Shaping a minibinder against a bacterial STAS domain

A lone tryptophan marks the binding site on this bacterial STAS domain-containing protein, a mostly helical surface it shares with serines, hydrophobic side chains and several positive charges. The binder is a helical miniprotein of 81 residues. All structures and binding outcomes here are computed predictions, not measurements.

Target sequence: MEIKTSDYRVWYDPENSTVFCSGYLRLDGAEEYQPIMDLLINAINDQPAITVNLRELEFLNSSGISMLSMFVIKVRQNGKIQLIFEGSSKILWQTKSLKNLQRLMPSIKLDFA

Starting binder sequence: NEFEKEFKKLLEMKEKVEKMKENEGEVTKEEVSEALKELMKVFAKGVELLGDLSEEAYEALDSFVDTAVEYLDILDELAKQ

Backbone model:
Amino acid sequence: MEIKTSDYRVWYDPENSTVFCSGYLRLDGAEEYQPIMDLLINAINDQPAITVNLRELEFLNSSGISMLSMFVIKVRQNGKIQLIFEGSSKILWQTKSLKNLQRLMPSIKLDFA
Amino acid sequence: NEFEKEFKKLLEMKEKVEKMKENEGEVTKEEVSEALKELMKVFAKGVELLGDLSEEAYEALDSFVDTAVEYLDILDELAKQ
Repeated sequence: MEIKTSDYRVWYDPENSTVFCSGYLRLDGAEEYQPIMDLLINAINDQPAITVNLRELEFLNSSGISMLSMFVIKVRQNGKIQLIFEGSSKILWQTKSLKNLQRLMPSIKLDFA
Repeated sequence: NEFEKEFKKLLEMKEKVEKMKENEGEVTKEEVSEALKELMKVFAKGVELLGDLSEEAYEALDSFVDTAVEYLDILDELAKQ
């Protein structure tokens, strides 16, 4: 599972149960983010734990943060999934937005580098 | 403004789930699922309306998140019944 453009890449590594996001995500609204949401949801179906690695995702717009929030709420409702975000303390949007996602689902583990 | 309208909607929704909790023995799984879908729509729209965040927007988002968390906690309790 991979979505790749000149601006961003989202792909799933099944050996490590990890979704990697890199580049600049500036999509217009929920419809354009739906393929990325589908990739994230499909990664859950394979494993009881999932890591989302954002260390190379330089920018995520508000529609993207909304999409991640909806994903987190879905994972919270499942109740059986360990969710880990691997982020970068150098990337401004990540520090505040990932902590808010952890407020929505307190069992999230945040791993900043 | 549009964000304040969405936040008022979330507060009204929270009142509804608080009332559901008062009658939790009569709340169905379908009602809990529908309340969750409504939260997802309202929360996602509210975050979009705040846009890329200024310091003022972070304060508004903080309160919005608090309200959404309270709503989710109520739904978790209802789902256990």

Each mutant carries substitutions in the binder and is compared with the incumbent, the best design so far, from which it is made.

Hypothetically, would p.Leu36Ile make this binder worse at binding the target or better?

Result: Worse, by prediction. In the binder's second helix, Leu36 rests against target Ile73 and Gln77, whereas isoleucine keeps only Gln77. Branching nearer the backbone may cost it that hydrophobic contact.

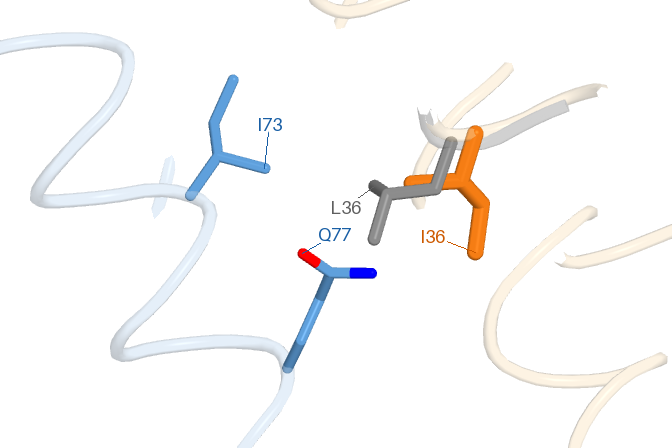
The p.Leu36Ile site, with the old side chain gray, the new one orange, and target Ile73 and Gln77 blue. Only one of the repeated predictions is pictured each time, with dashes for its possible hydrogen bonds; a bond that most other predictions lack is treated as absent in the text.

Can p.Leu72Ile, in the third helix, be expected to raise binding?

Result: It can't; it lowers predicted binding sharply. Both side chains meet target Ile73 and Arg76, so the contacts do not explain the loss. Isoleucine's poorer fit to helices might contribute.

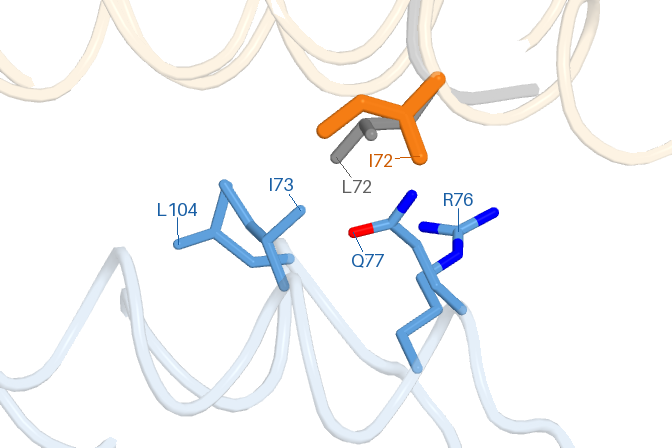
The p.Leu72Ile site with target Ile73, Arg76, Gln77 and Leu104.

Do p.Glu48Asp, p.Tyr58Ile and p.Val65Ile together strengthen the binder's modelled hold on the target?

Result: No, predicted binding gets much weaker. Binder Asp48 adds hydrogen bonds to target Ser62, and binder Ile65 keeps valine's contacts with target Asn100 and Arg103. Binder Ile58, however, only grazes target Lys96, which the tyrosine lay against. That lost packing is a plausible cause, though it is not isolated.

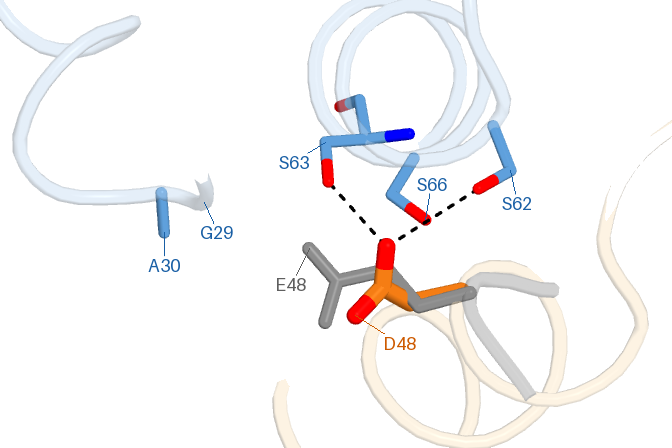
The p.Glu48Asp site with target Gly29, Ala30, Ser62, Ser63 and Ser66.

True or false: would p.Thr28Ser with p.Leu36Arg boost predicted affinity?

Result: False; computed affinity stays level, and the starting design remains the incumbent. Binder loop position 28 has no lasting target contact either way. Binder Arg36 keeps target Gln77 but loses Ile73 and approaches the like charge of target Arg76. A new hydrogen bond from binder Tyr58 to target Ser97 may compensate.

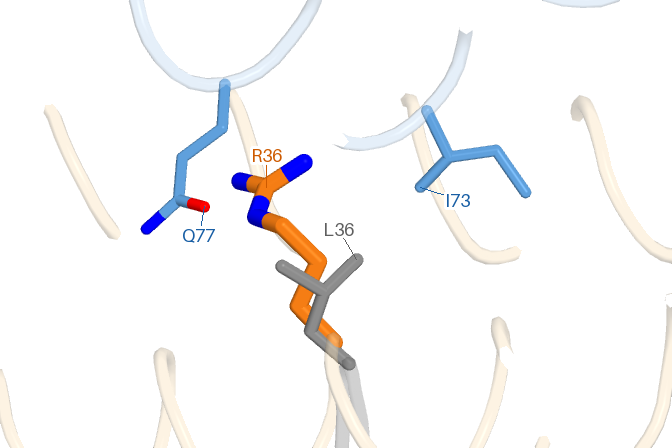
The p.Leu36Arg site with target Ile73 and Gln77.

What happens to modelled affinity when p.Phe7Tyr and p.Gly51Pro are introduced?

Result: Predicted affinity rises, and this mutant becomes the incumbent. Neither Tyr7 in the binder's first helix nor Pro51 in its loop steadily touches the target. Nearby, binder Leu50 gains a backbone hydrogen bond to target Ser62 and binder Asp52 meets target Phe59, while binder Glu48 loses its bonds to target Ser63 and Ser66. Proline may reshape the loop, but the credit cannot be divided between the substitutions.

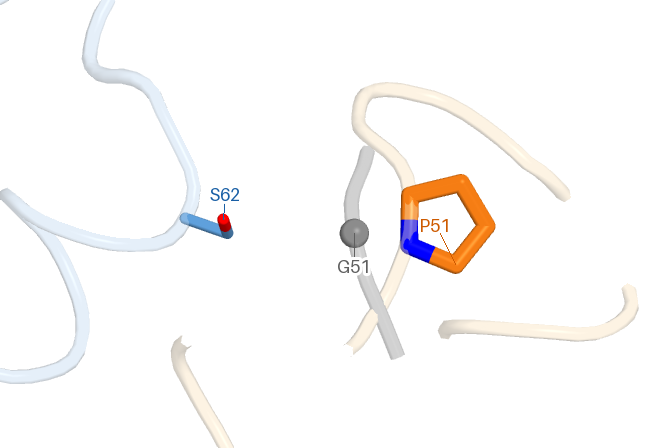
The p.Gly51Pro site with target Ser62.

Would p.Glu48Tyr, p.Asp52Gly and p.Glu55Tyr make predicted binding worse or better?

Result: Worse in the model, and the binder shifts position. Binder Tyr48 lies against target Phe59, Asn61, Ser62 and Ile65. Binder Gly52 gives up aspartate's contacts with that stretch, and binder Tyr55 loses the salt bridge to target Lys96. The new aromatic packing apparently cannot offset the other changes.

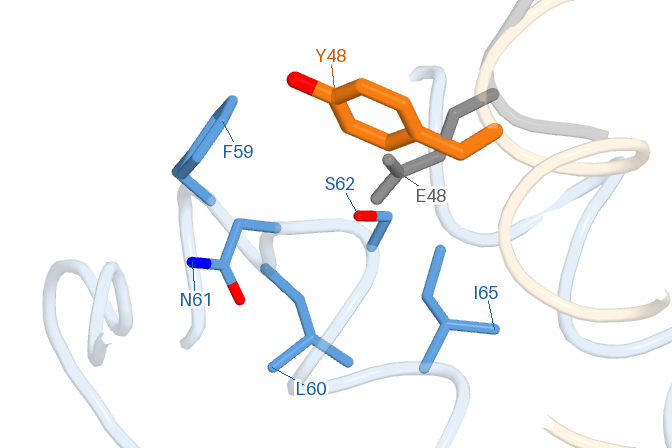
The p.Glu48Tyr site with target Phe59, Asn61, Ser62 and Ile65, the old binder overlaid on the new pose.

Does p.Val47Ser with p.Leu61Phe raise computed binding?

Result: It doesn't; predicted binding drops steeply. Val47, in the binder's second helix, covers target Ile65 and Ser66, but the small, polar serine reaches only Ser66. Binder Phe61 picks up target Ile65 from the third helix, where leucine only brushed target Asn100. The ring may be a poor replacement for valine's packing, or harmful in itself.

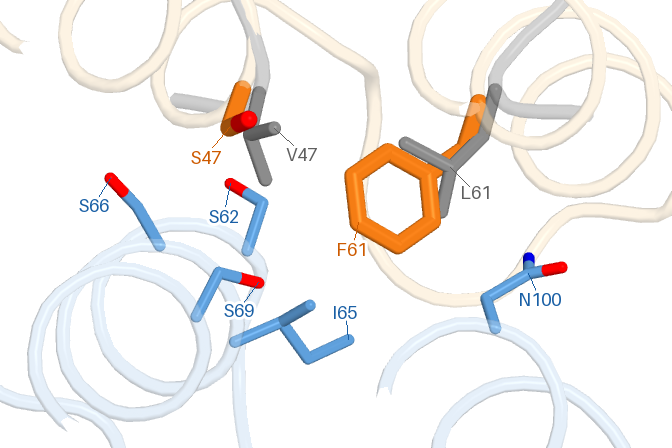
The p.Val47Ser and p.Leu61Phe sites with target Ser62, Ile65, Ser66, Ser69 and Asn100.

Do p.Pro51Gly and p.Leu61Phe strengthen the predicted grip on the target?

Result: No, modelled binding gets far weaker. The loop contacts of binder Leu50 and Asp52 with target Ser62 and Phe59 disappear, and binder Glu48 recovers its earlier hydrogen bonds. Binder Phe61, like leucine, only skims target Asn100, adding bulk without new packing. Either substitution could be responsible.

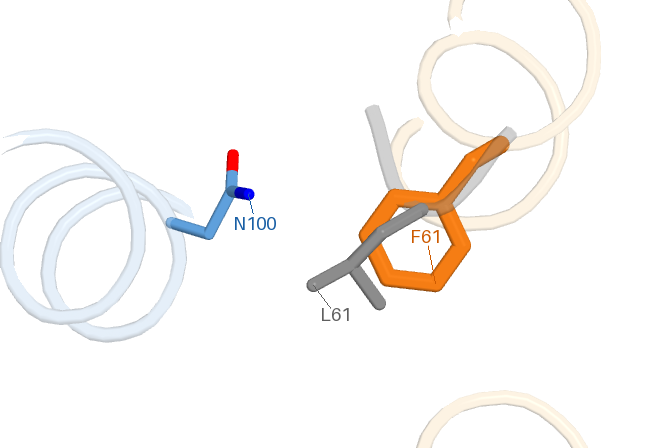
The p.Leu61Phe site with target Asn100.

True or false: would p.Val65Ile alone boost computed affinity?

Result: False; predicted affinity stays level, so the substitution is not kept. Binder Ile65 retains target Asn100 and Arg103 but loses Leu104. The salt bridge from binder Glu55 to target Lys96 also goes, suggesting that it is dispensable.

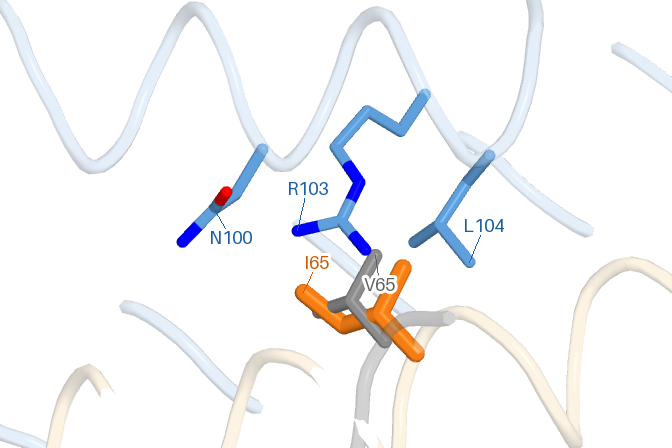
The p.Val65Ile site with target Asn100, Arg103 and Leu104.

What happens to predicted affinity when p.Val47Ser and p.Val65Ile are introduced together?

Result: Computed affinity falls a long way. Binder Ser47 hydrogen-bonds to target Ser66 but abandons target Ile65, and the binder's loop loses contacts with target Ser62, Phe59 and Leu92. Since p.Val65Ile alone is neutral, serine is the likely cause, perhaps because nothing here replaces valine's hydrophobic cover.

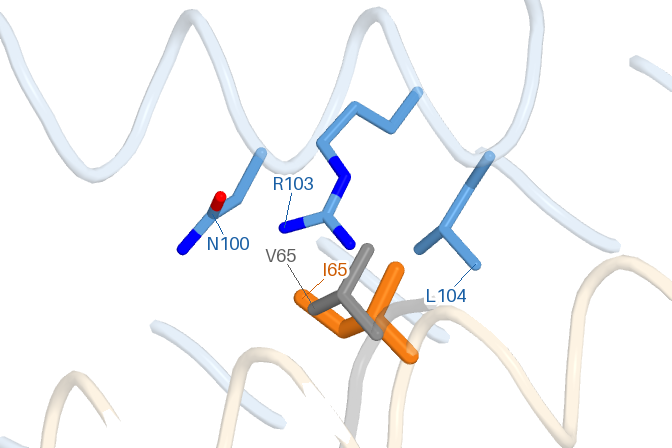
Target Asn100, Arg103 and Leu104 around p.Val65Ile.

Hypothetically, would p.Val47Ser, p.Ala57Phe and p.Val65Ile make binding worse or better?

Result: Better, by prediction, and all three pass into the new incumbent. Only p.Ala57Phe separates this mutant from the previous one, so it accounts for the reversal. Alanine made no stable contact from the binder's third helix, whereas Phe57 presses against target Ser62 and Ile65. The ring plausibly supplies the cover that binder Ser47, still bonded to target Ser66, cannot. Binder Leu53 also gains a backbone hydrogen bond to target Ser62.

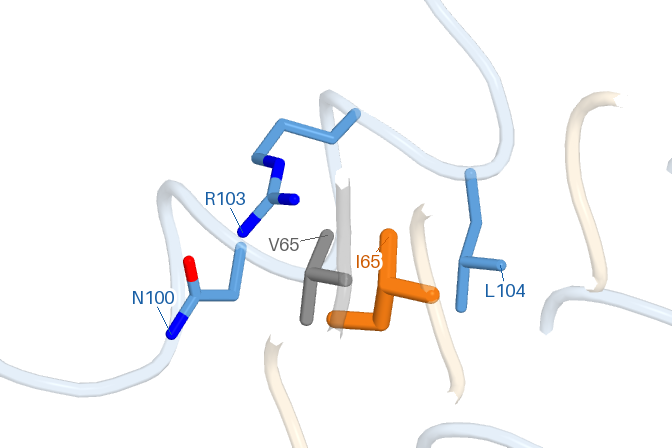
A view of p.Val65Ile beside target Asn100, Arg103 and Leu104.

Does p.Pro51Gly, made on this incumbent, raise predicted binding?

Result: It does in the model, and this mutant takes over. Proline hardly reaches target Ser62, but glycine bonds to it through the backbone, as binder Ser47 now does too. Binder Leu61 also settles against target Ile65. Glycine offers flexibility and an amide hydrogen that proline lacks. Its earlier poor showing came alongside binder Phe61 and without Phe57, so its value may depend on its neighbours.

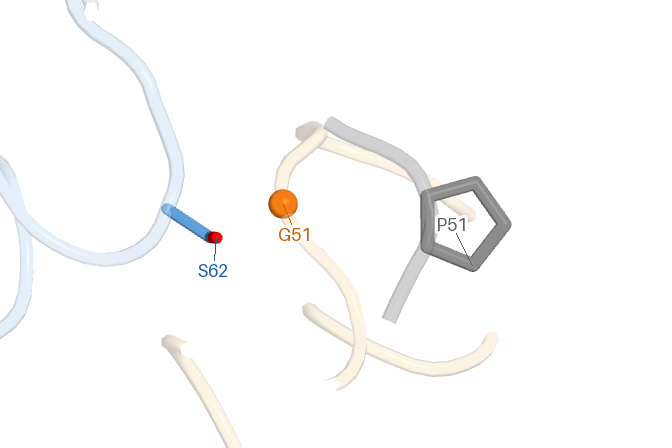
The p.Pro51Gly site with target Ser62, the old binder overlaid on the new pose.

Do p.Ser47Gln, p.Asp52Phe and p.Leu75Thr strengthen the modelled hold?

Result: No, predicted binding gets much weaker, and the mutant cannot be placed reliably on the target. In the incumbent, binder Ser47 sits against target Ser62, while binder Asp52 and Leu75 scarcely touch the target. Glutamine might crowd that junction, but without dependable contacts this is a guess.

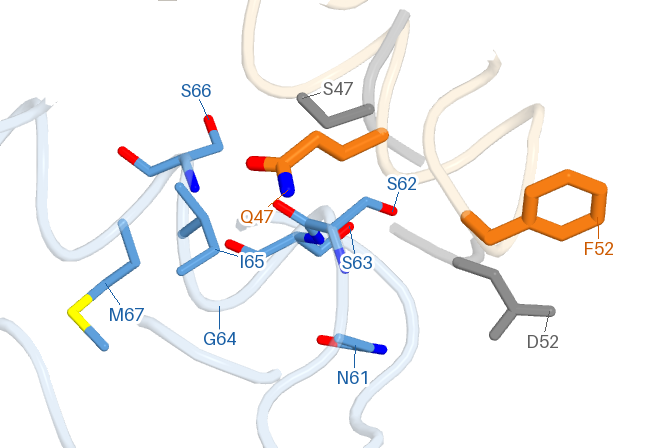
The p.Ser47Gln and p.Asp52Phe sites with target Asn61 through Met67, the mutant overlaid on the earlier design's pose.

True or false: would p.Glu48His boost predicted affinity?

Result: False; modelled affinity stays level, and the incumbent stands. Binder His48 keeps glutamate's contact with target Gly29 and adds a hydrogen bond to target Asp28. Such a bond may gain little over bonding to water.

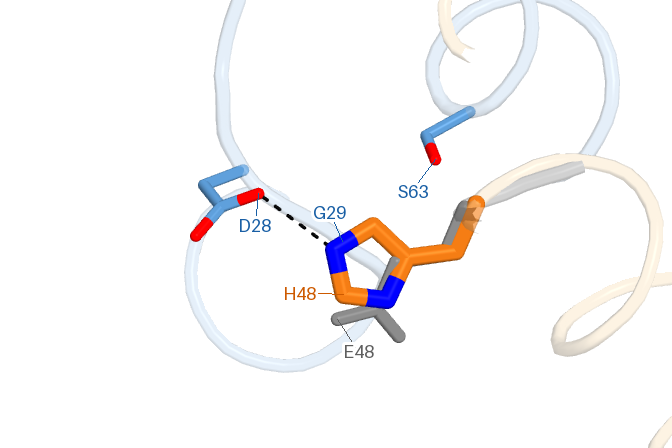
The p.Glu48His site with target Asp28, Gly29 and Ser63.

What happens to computed affinity when p.Phe64His enters the third helix?

Result: Predicted affinity holds steady, and the substitution is not kept. Binder Phe64 leans on target Ile73, whereas the smaller, more polar histidine only grazes target Ser69 and Ile73. This particular packing seems to contribute little.

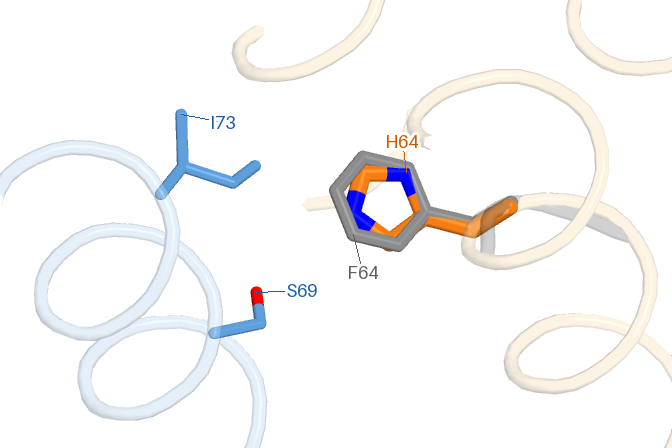
The p.Phe64His site with target Ser69 and Ile73.

Would p.Ala44Glu, p.Glu48Asp and p.Asp52Tyr make modelled binding worse or better?

Result: Neither better nor worse, by prediction. Binder Glu44 makes fuller contact with target Ala30 than alanine did, binder Asp48 hydrogen-bonds to target Ser63 and the Ala30 backbone, and the backbone of binder Tyr52 bonds to target Ser62. The cost of shedding water may cancel these polar gains.

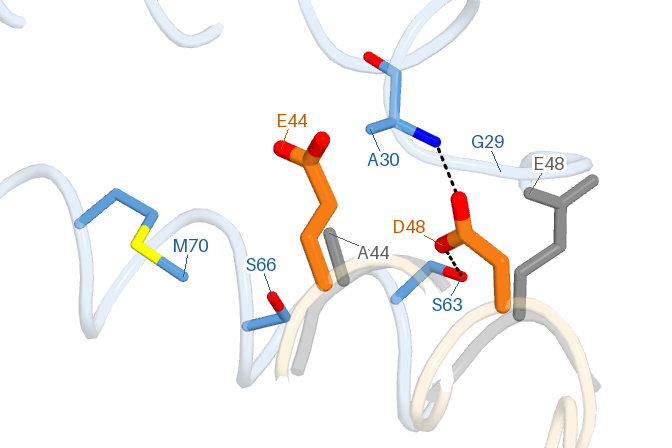
The p.Glu48Asp and p.Ala44Glu sites with target Gly29, Ala30, Ser63, Ser66 and Met70.

The best design overall is the standing incumbent, predicted to bind far better than the start. It carries p.Phe7Tyr, p.Val47Ser, p.Ala57Phe and p.Val65Ile, with position 51 back at glycine.

Final binder sequence: NEFEKEYKKLLEMKEKVEKMKENEGEVTKEEVSEALKELMKVFAKGSELLGDLSEEFYEALDSFIDTAVEYLDILDELAKQ

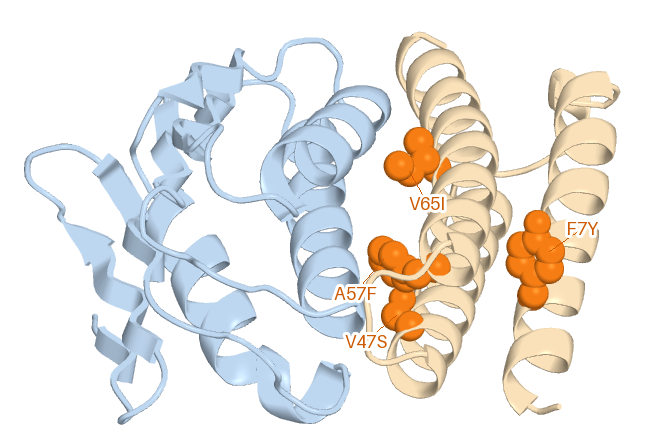
The whole final complex, with the target pale blue, the binder pale orange and side chains that differ from the start as orange spheres.

What does this target want from a binder?

The predictions favor hydrophobic cover over target Ile65, supplied by binder Phe57 and Leu61. Beside it, they favor small residues at binder positions 47 and 51, whose backbones bond to target Ser62, while binder Leu53 reaches target Trp93. Further along, binder Met40 and Leu72 meet target Ile73, binder Tyr58 lies on target Lys96, and either valine or isoleucine serves at binder position 65. Acidic side chains face the arginines, binder Asp62 and Asp66 pairing with target Arg103 and binder Asp73 and Asp76 with target Arg76, although no mutant tests them.

In the binder, the predictions argue against isoleucine at 36 and especially 72, and against serine at 47 without Phe57. Phe61, Ile58 and Gln47 are suspect, but appear only in combinations. Extra hydrogen bonds from position 48 bring no evident predicted gain, so hydrophobic cover and a close backbone fit come first.